The target was a YCII-related domain-containing protein.

Target sequence: MKFLMLVFSDPARSSDEEPPVPIEQWVEEAYGSGKATDGDRLRPSAEARTIRRRDGEVRVTDGPATPAHVEIAGFDILECADMEEAIALAGRHPMATAGIIELRPAWPLDL

Starting minibinder: GILDRVRERIRRFMSRFPGPLSEEDKERARRDFREFREEIKRLLREYGLEATNDRLNRAGQNFIDGMRDLFTAAMIRVVPIAMREKREREARQ

A model of the two together, with the target as the first chain:
């Protein structure tokens, strides 16, 4: 199953809790096993552009489509057997401790 | 194997900048990163692997921006991604 893993910074979180593994070890395990296949850090939401097409015209507005208190800071694409495996992998990511991680399962096509 | 050799090149590069980068150090770091990038490309080619300058530059920008752990992580993932891309390329031929 494919998942979009969204990594958020959480400015309201103030903690010195240590993650289970450092980011370099997480990346080695996840990418080395093929359970993560790509990812990157993202520019701040203020640099986002929101695009709509209305009445045949493309309309572009500055910023994210949905403003929020939490900031998307990065992403990974996961290939896991199921949601339980994806949760276990995500839970070891340092940003599960320091921030927030959201998993969005891809919807497989019934073709 | 290739991953251990990449880790050693990362360690050697980072040892040239043991602390936070001053603004003066950033230009030297950019220059040294360009040399390091070419070393990584040569090393990958020894294993039949390739990585684009764009991917390597995005990883390297983490270092210039003071995100040393993210630099290491981004450089480490280059290897399994390059292996997957090689398999995909060969499957199309």
């Amino acid at each position: 199953m494919k998942f979009l893993m969204l990594v958020f910074s959480d400015p309201a979180r103030s903690s010195d809790e240590e993650p289970p593994v450092p980011i370099e070890q997480w990346v080695e395990e996840a990418y080395g096993s093929g359970k993560a296949t790509d990812g990157d850090r993202l520019r701040p939401s203020a640099e986002a552009r929101t695009i709509r097409r209305r009445d045949g015209e493309v309309r572009v507005t500055d910023g994210p489509a949905t403003p929020a208190h939490v900031e998307i800071a990065g992403f990974d694409i996961l290939e896991c057997a199921d949601m339980e495996e994806a949760i276990a992998l995500a839970g070891r990511h340092p940003m599960a401790t320091a921030g927030i991680i959201e998993l969005r399962p891809a919807w497989p096509l019934d073709l | 194997g290739i991953l251990d050799r990449v880790r050693e090149r990362i360690r050697r590069f980072m040892s040239r900048f043991p602390g936070p980068l001053s603004e003066e150090d950033k230009e030297r770091a950019r220059r040294d990163f360009r040399e390091f990038r070419e070393e990584i490309k040569r090393l990958l080619r020894e294993y039949g692997l390739e990585a684009t300058n764009d991917r390597l530059n995005r990883a390297g920008q983490n270092f210039i921006d003071g995100m040393r752990d993210l630099f290491t992580a981004a450089m480490i993932r280059v290897v399994p991604i390059a292996m997957r891309e090689k398999r995909e390329r060969e499957a199309r031929q």

All structures and binding effects described here were computed, and however plausible, none was measured.

The first mutant, A73I with R77K, had far weaker predicted binding than the starting design, the initial reference. Both substitutions lay in binder helix 4, where Ala73 had packed against target Ile23 and Val27, while Arg77 had rested on target Tyr31, hydrogen-bonded to the Gly39 backbone and paired with Asp40. No reliable pose emerged. Isoleucine may have been too bulky, or lysine unable to reproduce arginine's several interactions.

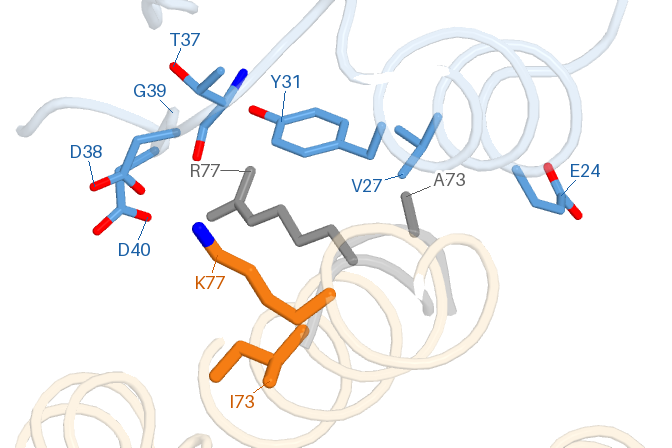
R77K and A73I overlaid on the earlier pose near target Val27, Tyr31 and Asp40, with old side chains gray, new ones orange and target residues blue. These views use one predicted model apiece and draw its polar contacts as dashes; some don't hold up in repeat predictions, and the text doesn't count them.

L70F with R77M also made predicted binding far weaker, leaving no dependable complex. Binder Leu70 had only grazed target Ile23. Methionine could offer neither the charge nor the side-chain hydrogen bonds of Arg77, which seemed the likelier problem.

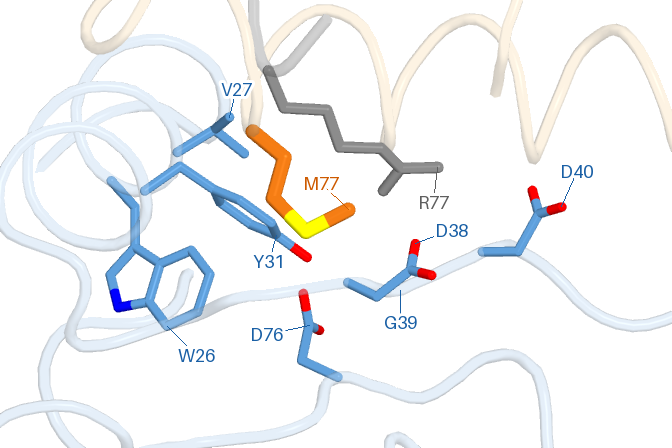
R77M superimposed on the earlier pose near target Tyr31, Gly39 and Asp40.

Predicted binding was far weaker with L3F and D65Q. Leu3, in binder helix 1, had touched target Glu28, and Asp65, in helix 3, had formed a salt bridge with target Arg41. Neutral glutamine could not keep that charge pair, but the mutant's placement was too uncertain to show what had changed.

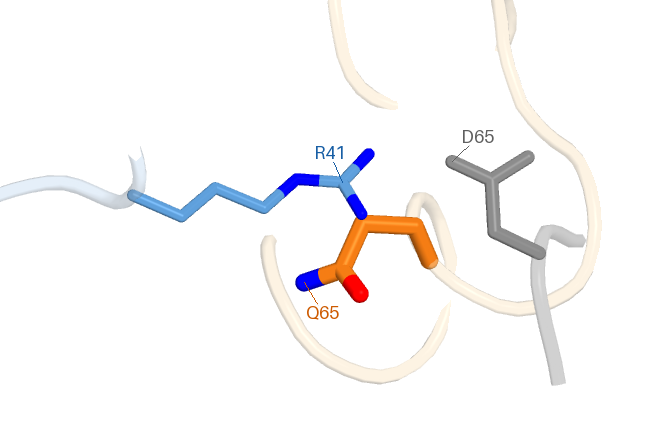
D65Q overlaid on the earlier pose beside target Arg41.

Combining T72Y and A73V gave far weaker predicted binding and no convincing pose. Binder Thr72 and Ala73 had lain against the target helix bearing Ile23, Glu24 and Val27, and larger side chains plausibly held the two helices apart.

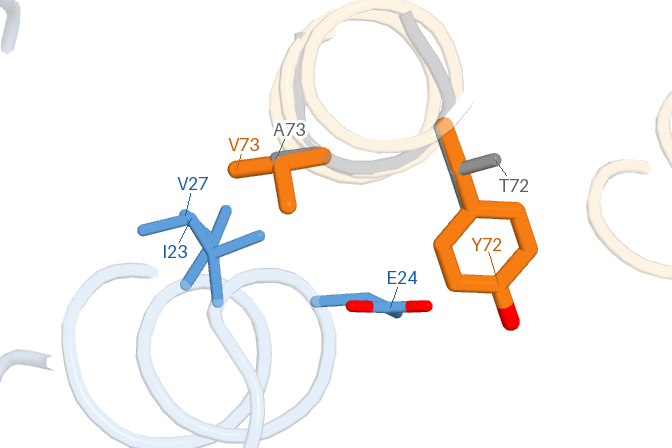
T72Y and A73V superimposed on the earlier pose at target Ile23, Glu24 and Val27.

R68P, P80F and I81R together made predicted binding far stronger, and this mutant became the reference. Binder Pro80 had touched only target Tyr31, whereas Phe80 spread across Glu28, Tyr31 and Gly32, where glycine's lack of a side chain probably left room for the ring. Binder position 81 traded packing on Tyr31 for a salt bridge with target Asp38, and position 68 made no lasting contact in either form. Binder Leu70 and Ile76 gained packing on the target helix, although Arg77 and Arg84 lost their hydrogen bonds to the target backbone. No substitution could be credited alone.

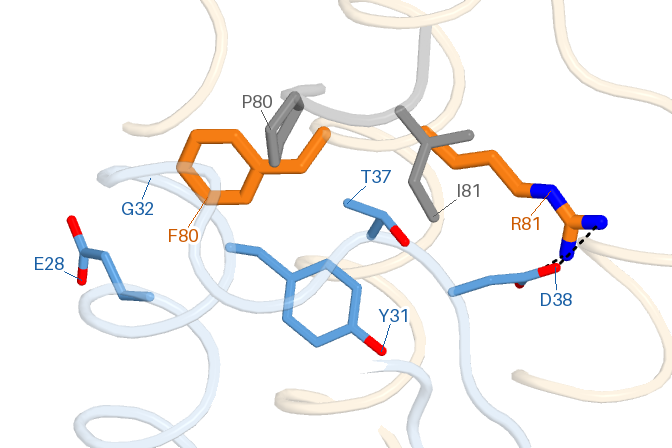
P80F and I81R beside target Glu28, Tyr31, Gly32 and Asp38.

With R58M and T72V, predicted binding was stronger again, and both were carried forward. In binder helix 3, Met58 packed against target Asp40 where Arg58 had formed a salt bridge, and binder Arg81 picked up the pairing with Asp40. Val72 kept threonine's contact with target Glu24. Similar in size but nonpolar, it may have better suited the hydrocarbon part of that glutamate.

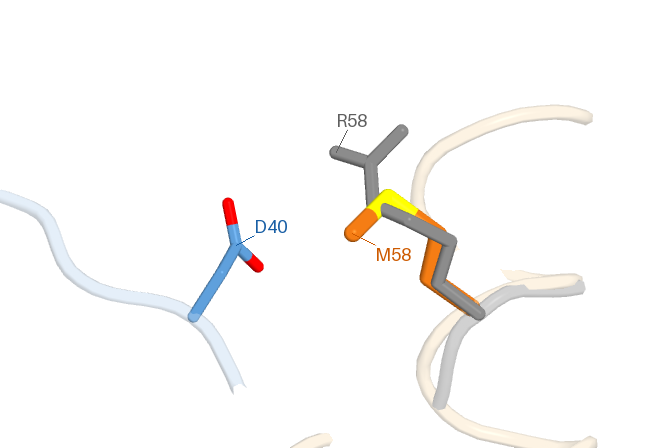
R58M next to target Asp40.

The M58Y and N62Q mutant had weaker predicted binding than this reference. Binder Tyr58 added packing and a backbone hydrogen bond at target Arg41, and Gln62 kept asparagine's hydrogen bond to the same residue. However, binder Asp65 lost its salt bridge to Arg41, suggesting that the larger neighbors had disrupted a more useful interaction.

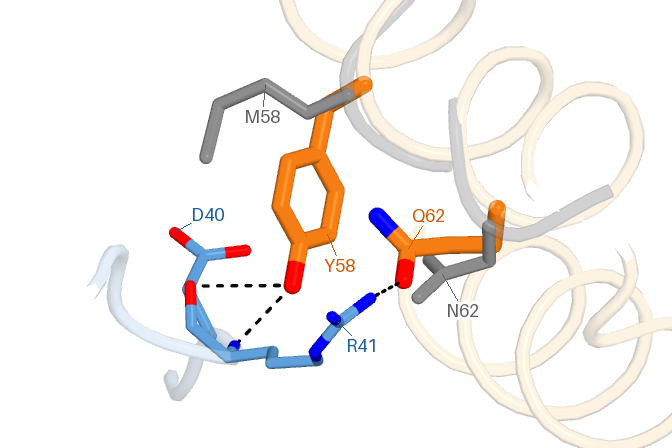
M58Y and N62Q at target Asp40 and Arg41.

D65Q, L70S and I76K left predicted binding far weaker. Binder Gln65 scarcely reached target Arg41, and Ser70 gave up leucine's packing on target Ile23. Lys76 gained a salt bridge to target Glu28 and a hydrogen bond to the Glu24 backbone, but lost isoleucine's contact with Val27. The new polar contacts apparently did not offset the lost packing and charge pairing.

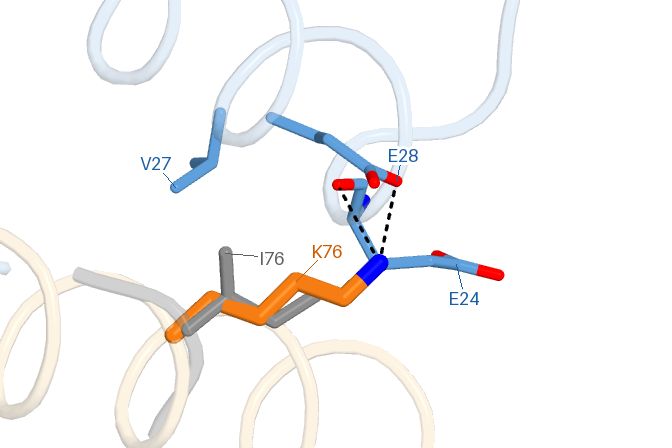
I76K facing target Glu24, Val27 and Glu28.

Predicted binding weakened with L3V and F80W. The shorter binder Val3 fell almost out of reach of target Glu28, and Trp80 kept target Tyr31 and Gly32 but lost Glu28. Binder Ile76 also lost its packing on the target helix, so the larger ring may have shifted helix 4.

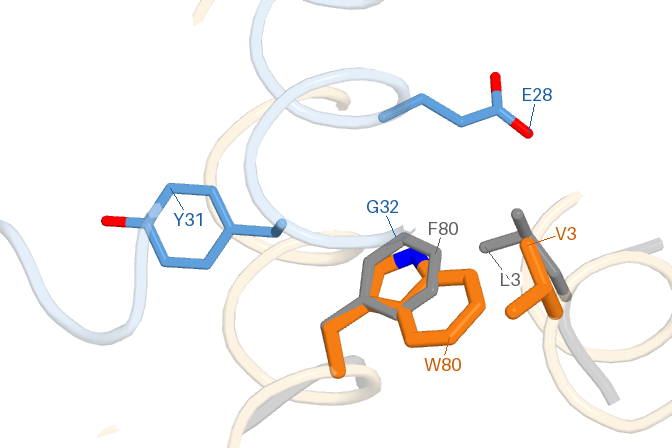
F80W and L3V near target Glu28, Tyr31 and Gly32.

For A73Y with F80Y, predicted binding was far weaker and the binder could not be placed with confidence. Binder Ala73 had nestled among target Ile23, Glu24 and Val27, where a ring probably could not fit. The hydroxyl added at position 80 could not be judged separately.

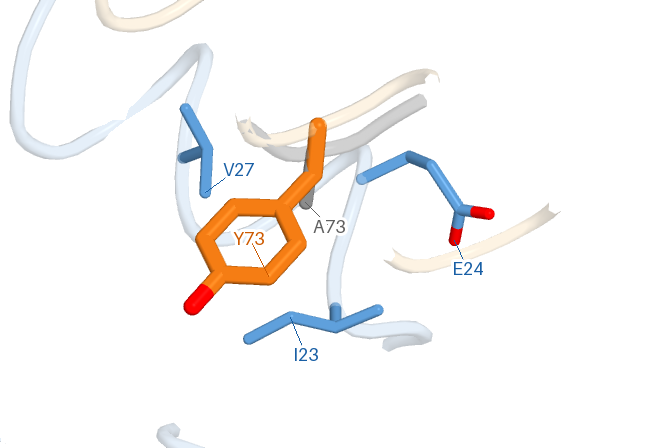
A73Y at target Ile23, Glu24 and Val27.

N62D paired with A73V likewise gave far weaker predicted binding. Binder Asp62 replaced a hydrogen bond to target Arg41 with a salt bridge, but binder Asp65 lost its own, so the bridge merely moved. Val73 lost alanine's contact with target Val27, and binder Leu70 left target Ile23 for Arg41. Even a modest enlargement at 73 seemed to disturb the fit.

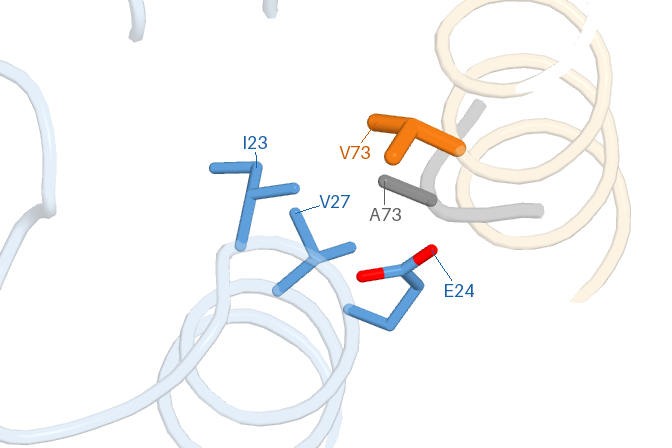
A73V against target Ile23, Glu24 and Val27.

A73M and R81H produced far weaker predicted binding. Binder Met73 reached target Ile23 and Val27 but no longer Glu24. His81 only brushed target Thr37, giving up arginine's salt bridges to Asp38 and Asp40 and its hydrogen bond to the Gly39 backbone. Binder Leu3, Met58 and Leu70 also lost packing, consistent with a displaced binder.

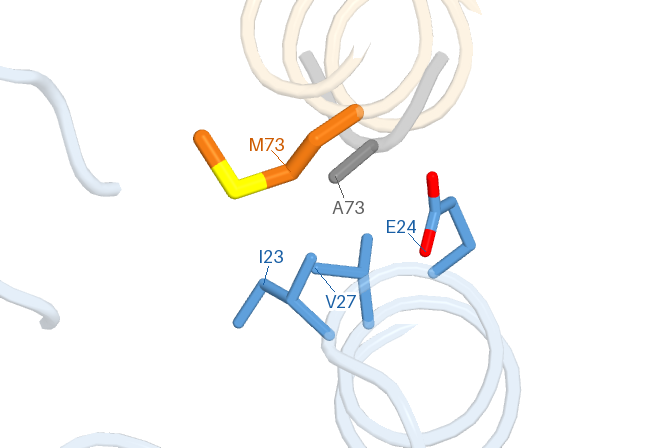
A73M beside target Ile23, Glu24 and Val27.

N53D with R81I gave stronger predicted binding and became the reference. Position 53, in binder helix 3, made no persistent contact before or after. The restored Ile81 exchanged arginine's polar contacts for packing on target Tyr31 and Asp38. Binder Arg77 regained its bonds to target Gly39 and Asp40, perhaps because a second arginine no longer competed for them. Binder Arg7 added a salt bridge to target Glu24, while Leu3 and Ile76 lost some packing. Arg81 thus appeared unnecessary for the earlier gain.

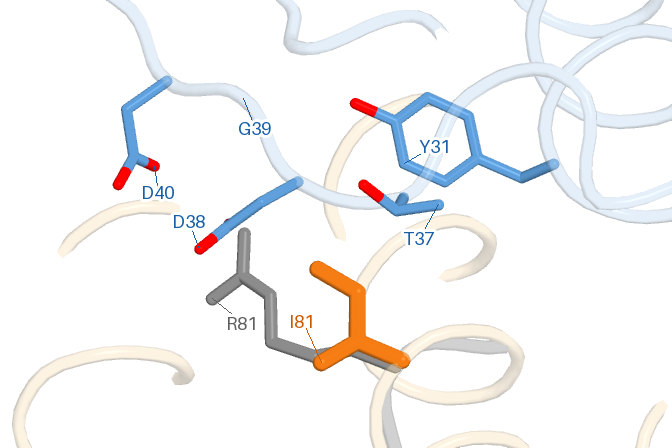
R81I near target Tyr31, Asp38, Gly39 and Asp40.

Against this reference, I81M with R84H had weaker predicted binding. Binder Met81 still packed on target Tyr31 and Asp38, and His84 on Thr37, so the contacts did not explain the decline.

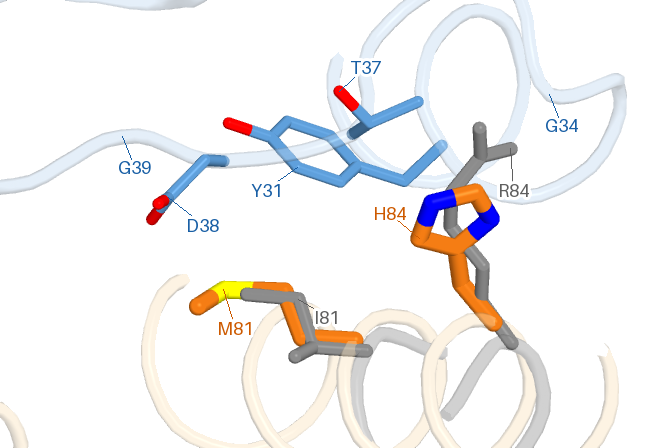
I81M and R84H beside target Tyr31, Thr37 and Asp38.

D69V and R77Y made predicted binding far weaker, with no trustworthy pose. Binder Asp69 had made only glancing contact with target Ile23, whereas Arg77 had engaged Tyr31, Gly39 and Asp40. Like lysine and methionine, tyrosine presumably could not match arginine's combination of reach, charge and hydrogen bonding.

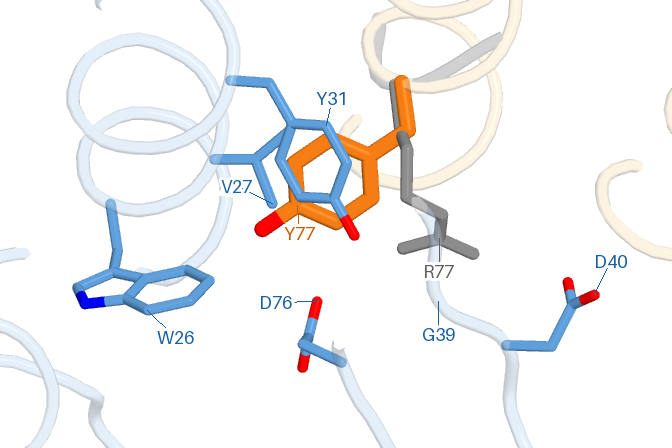
R77Y overlaid on the earlier pose near target Tyr31, Gly39 and Asp40.

The triple mutant N62Y, D65E and I76F showed far weaker predicted binding. Binder Tyr62 packed on target Arg41 without asparagine's hydrogen bond, although Glu65 preserved the salt bridge. Phe76 lost isoleucine's packing on target Glu24 and only skimmed Val27 and Glu28. Keeping the charge pair was apparently not enough when these other contacts went.

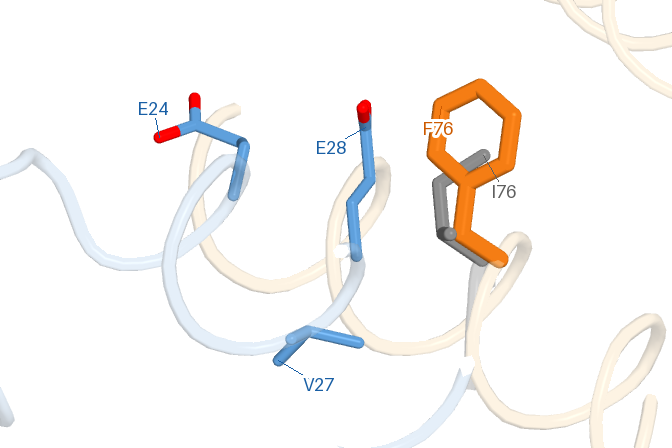
I76F near target Glu24, Val27 and Glu28.

R7A with V72L weakened predicted binding. Alanine removed the salt bridges from binder helix 1 to target Glu24 and Glu28, the likelier cost. Binder Leu72 still packed on Glu24, and Ile76 gained contact with target Val27 and Glu28, without making up the difference.

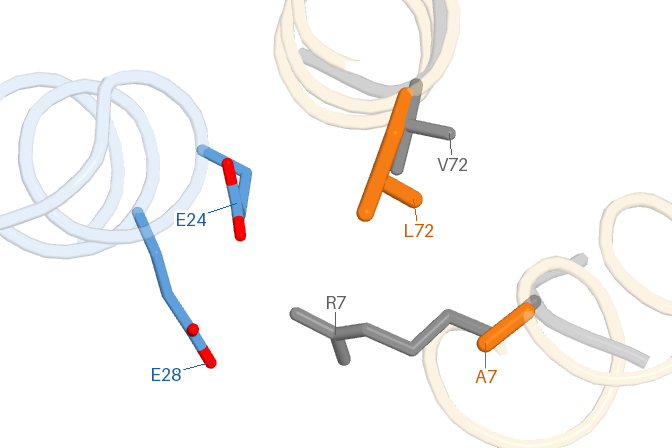
R7A and V72L facing target Glu24 and Glu28.

The best design was therefore the reference reached with N53D and R81I. It differed from the start by N53D, R58M, R68P, T72V and P80F, and had a confidently modelled interface and far stronger predicted binding.

Final sequence: GILDRVRERIRRFMSRFPGPLSEEDKERARRDFREFREEIKRLLREYGLEATDDRLNMAGQNFIDGMPDLFVAAMIRVVFIAMREKREREARQ

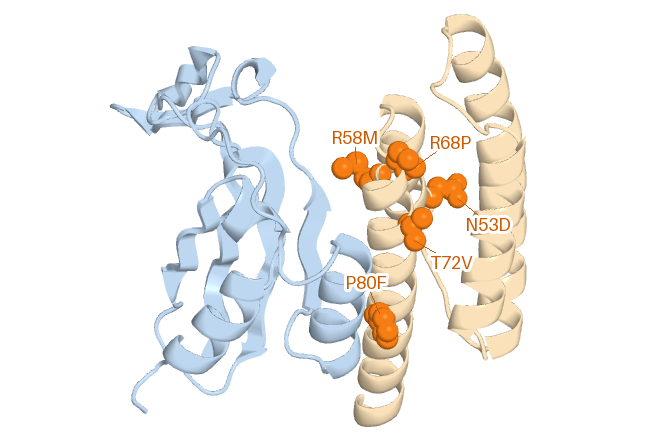
The final complex, with the target pale blue, the binder pale orange and side chains that differ from the start as orange spheres.

The substitutions were never tested singly, so the lessons are inferences. The predictions favored close nonpolar packing of binder helix 4 along the target surface from Ile23 to Gly32: leucine at 70, valine at 72, alanine at 73, isoleucine at 76 and 81, and phenylalanine at 80 over target Tyr31 and Gly32. Around that patch they favored a few well-placed polar groups, with binder Arg77 at target Gly39 and Asp40, Asn62 and Asp65 at target Arg41, and Arg7 at target Glu24 and Glu28. Binder Met67 and Arg84 added packing on target Arg41 and Thr37, respectively.

The clearest things to avoid were enlarging binder Ala73 and replacing Arg77 or Asp65, as every such mutant had far weaker predicted binding. The predictions also disfavored mutants with rings at 58, 62, 72 or 76, or anything larger than phenylalanine at 80, and they did not reward a new salt bridge that came at the expense of existing packing or another charge pair.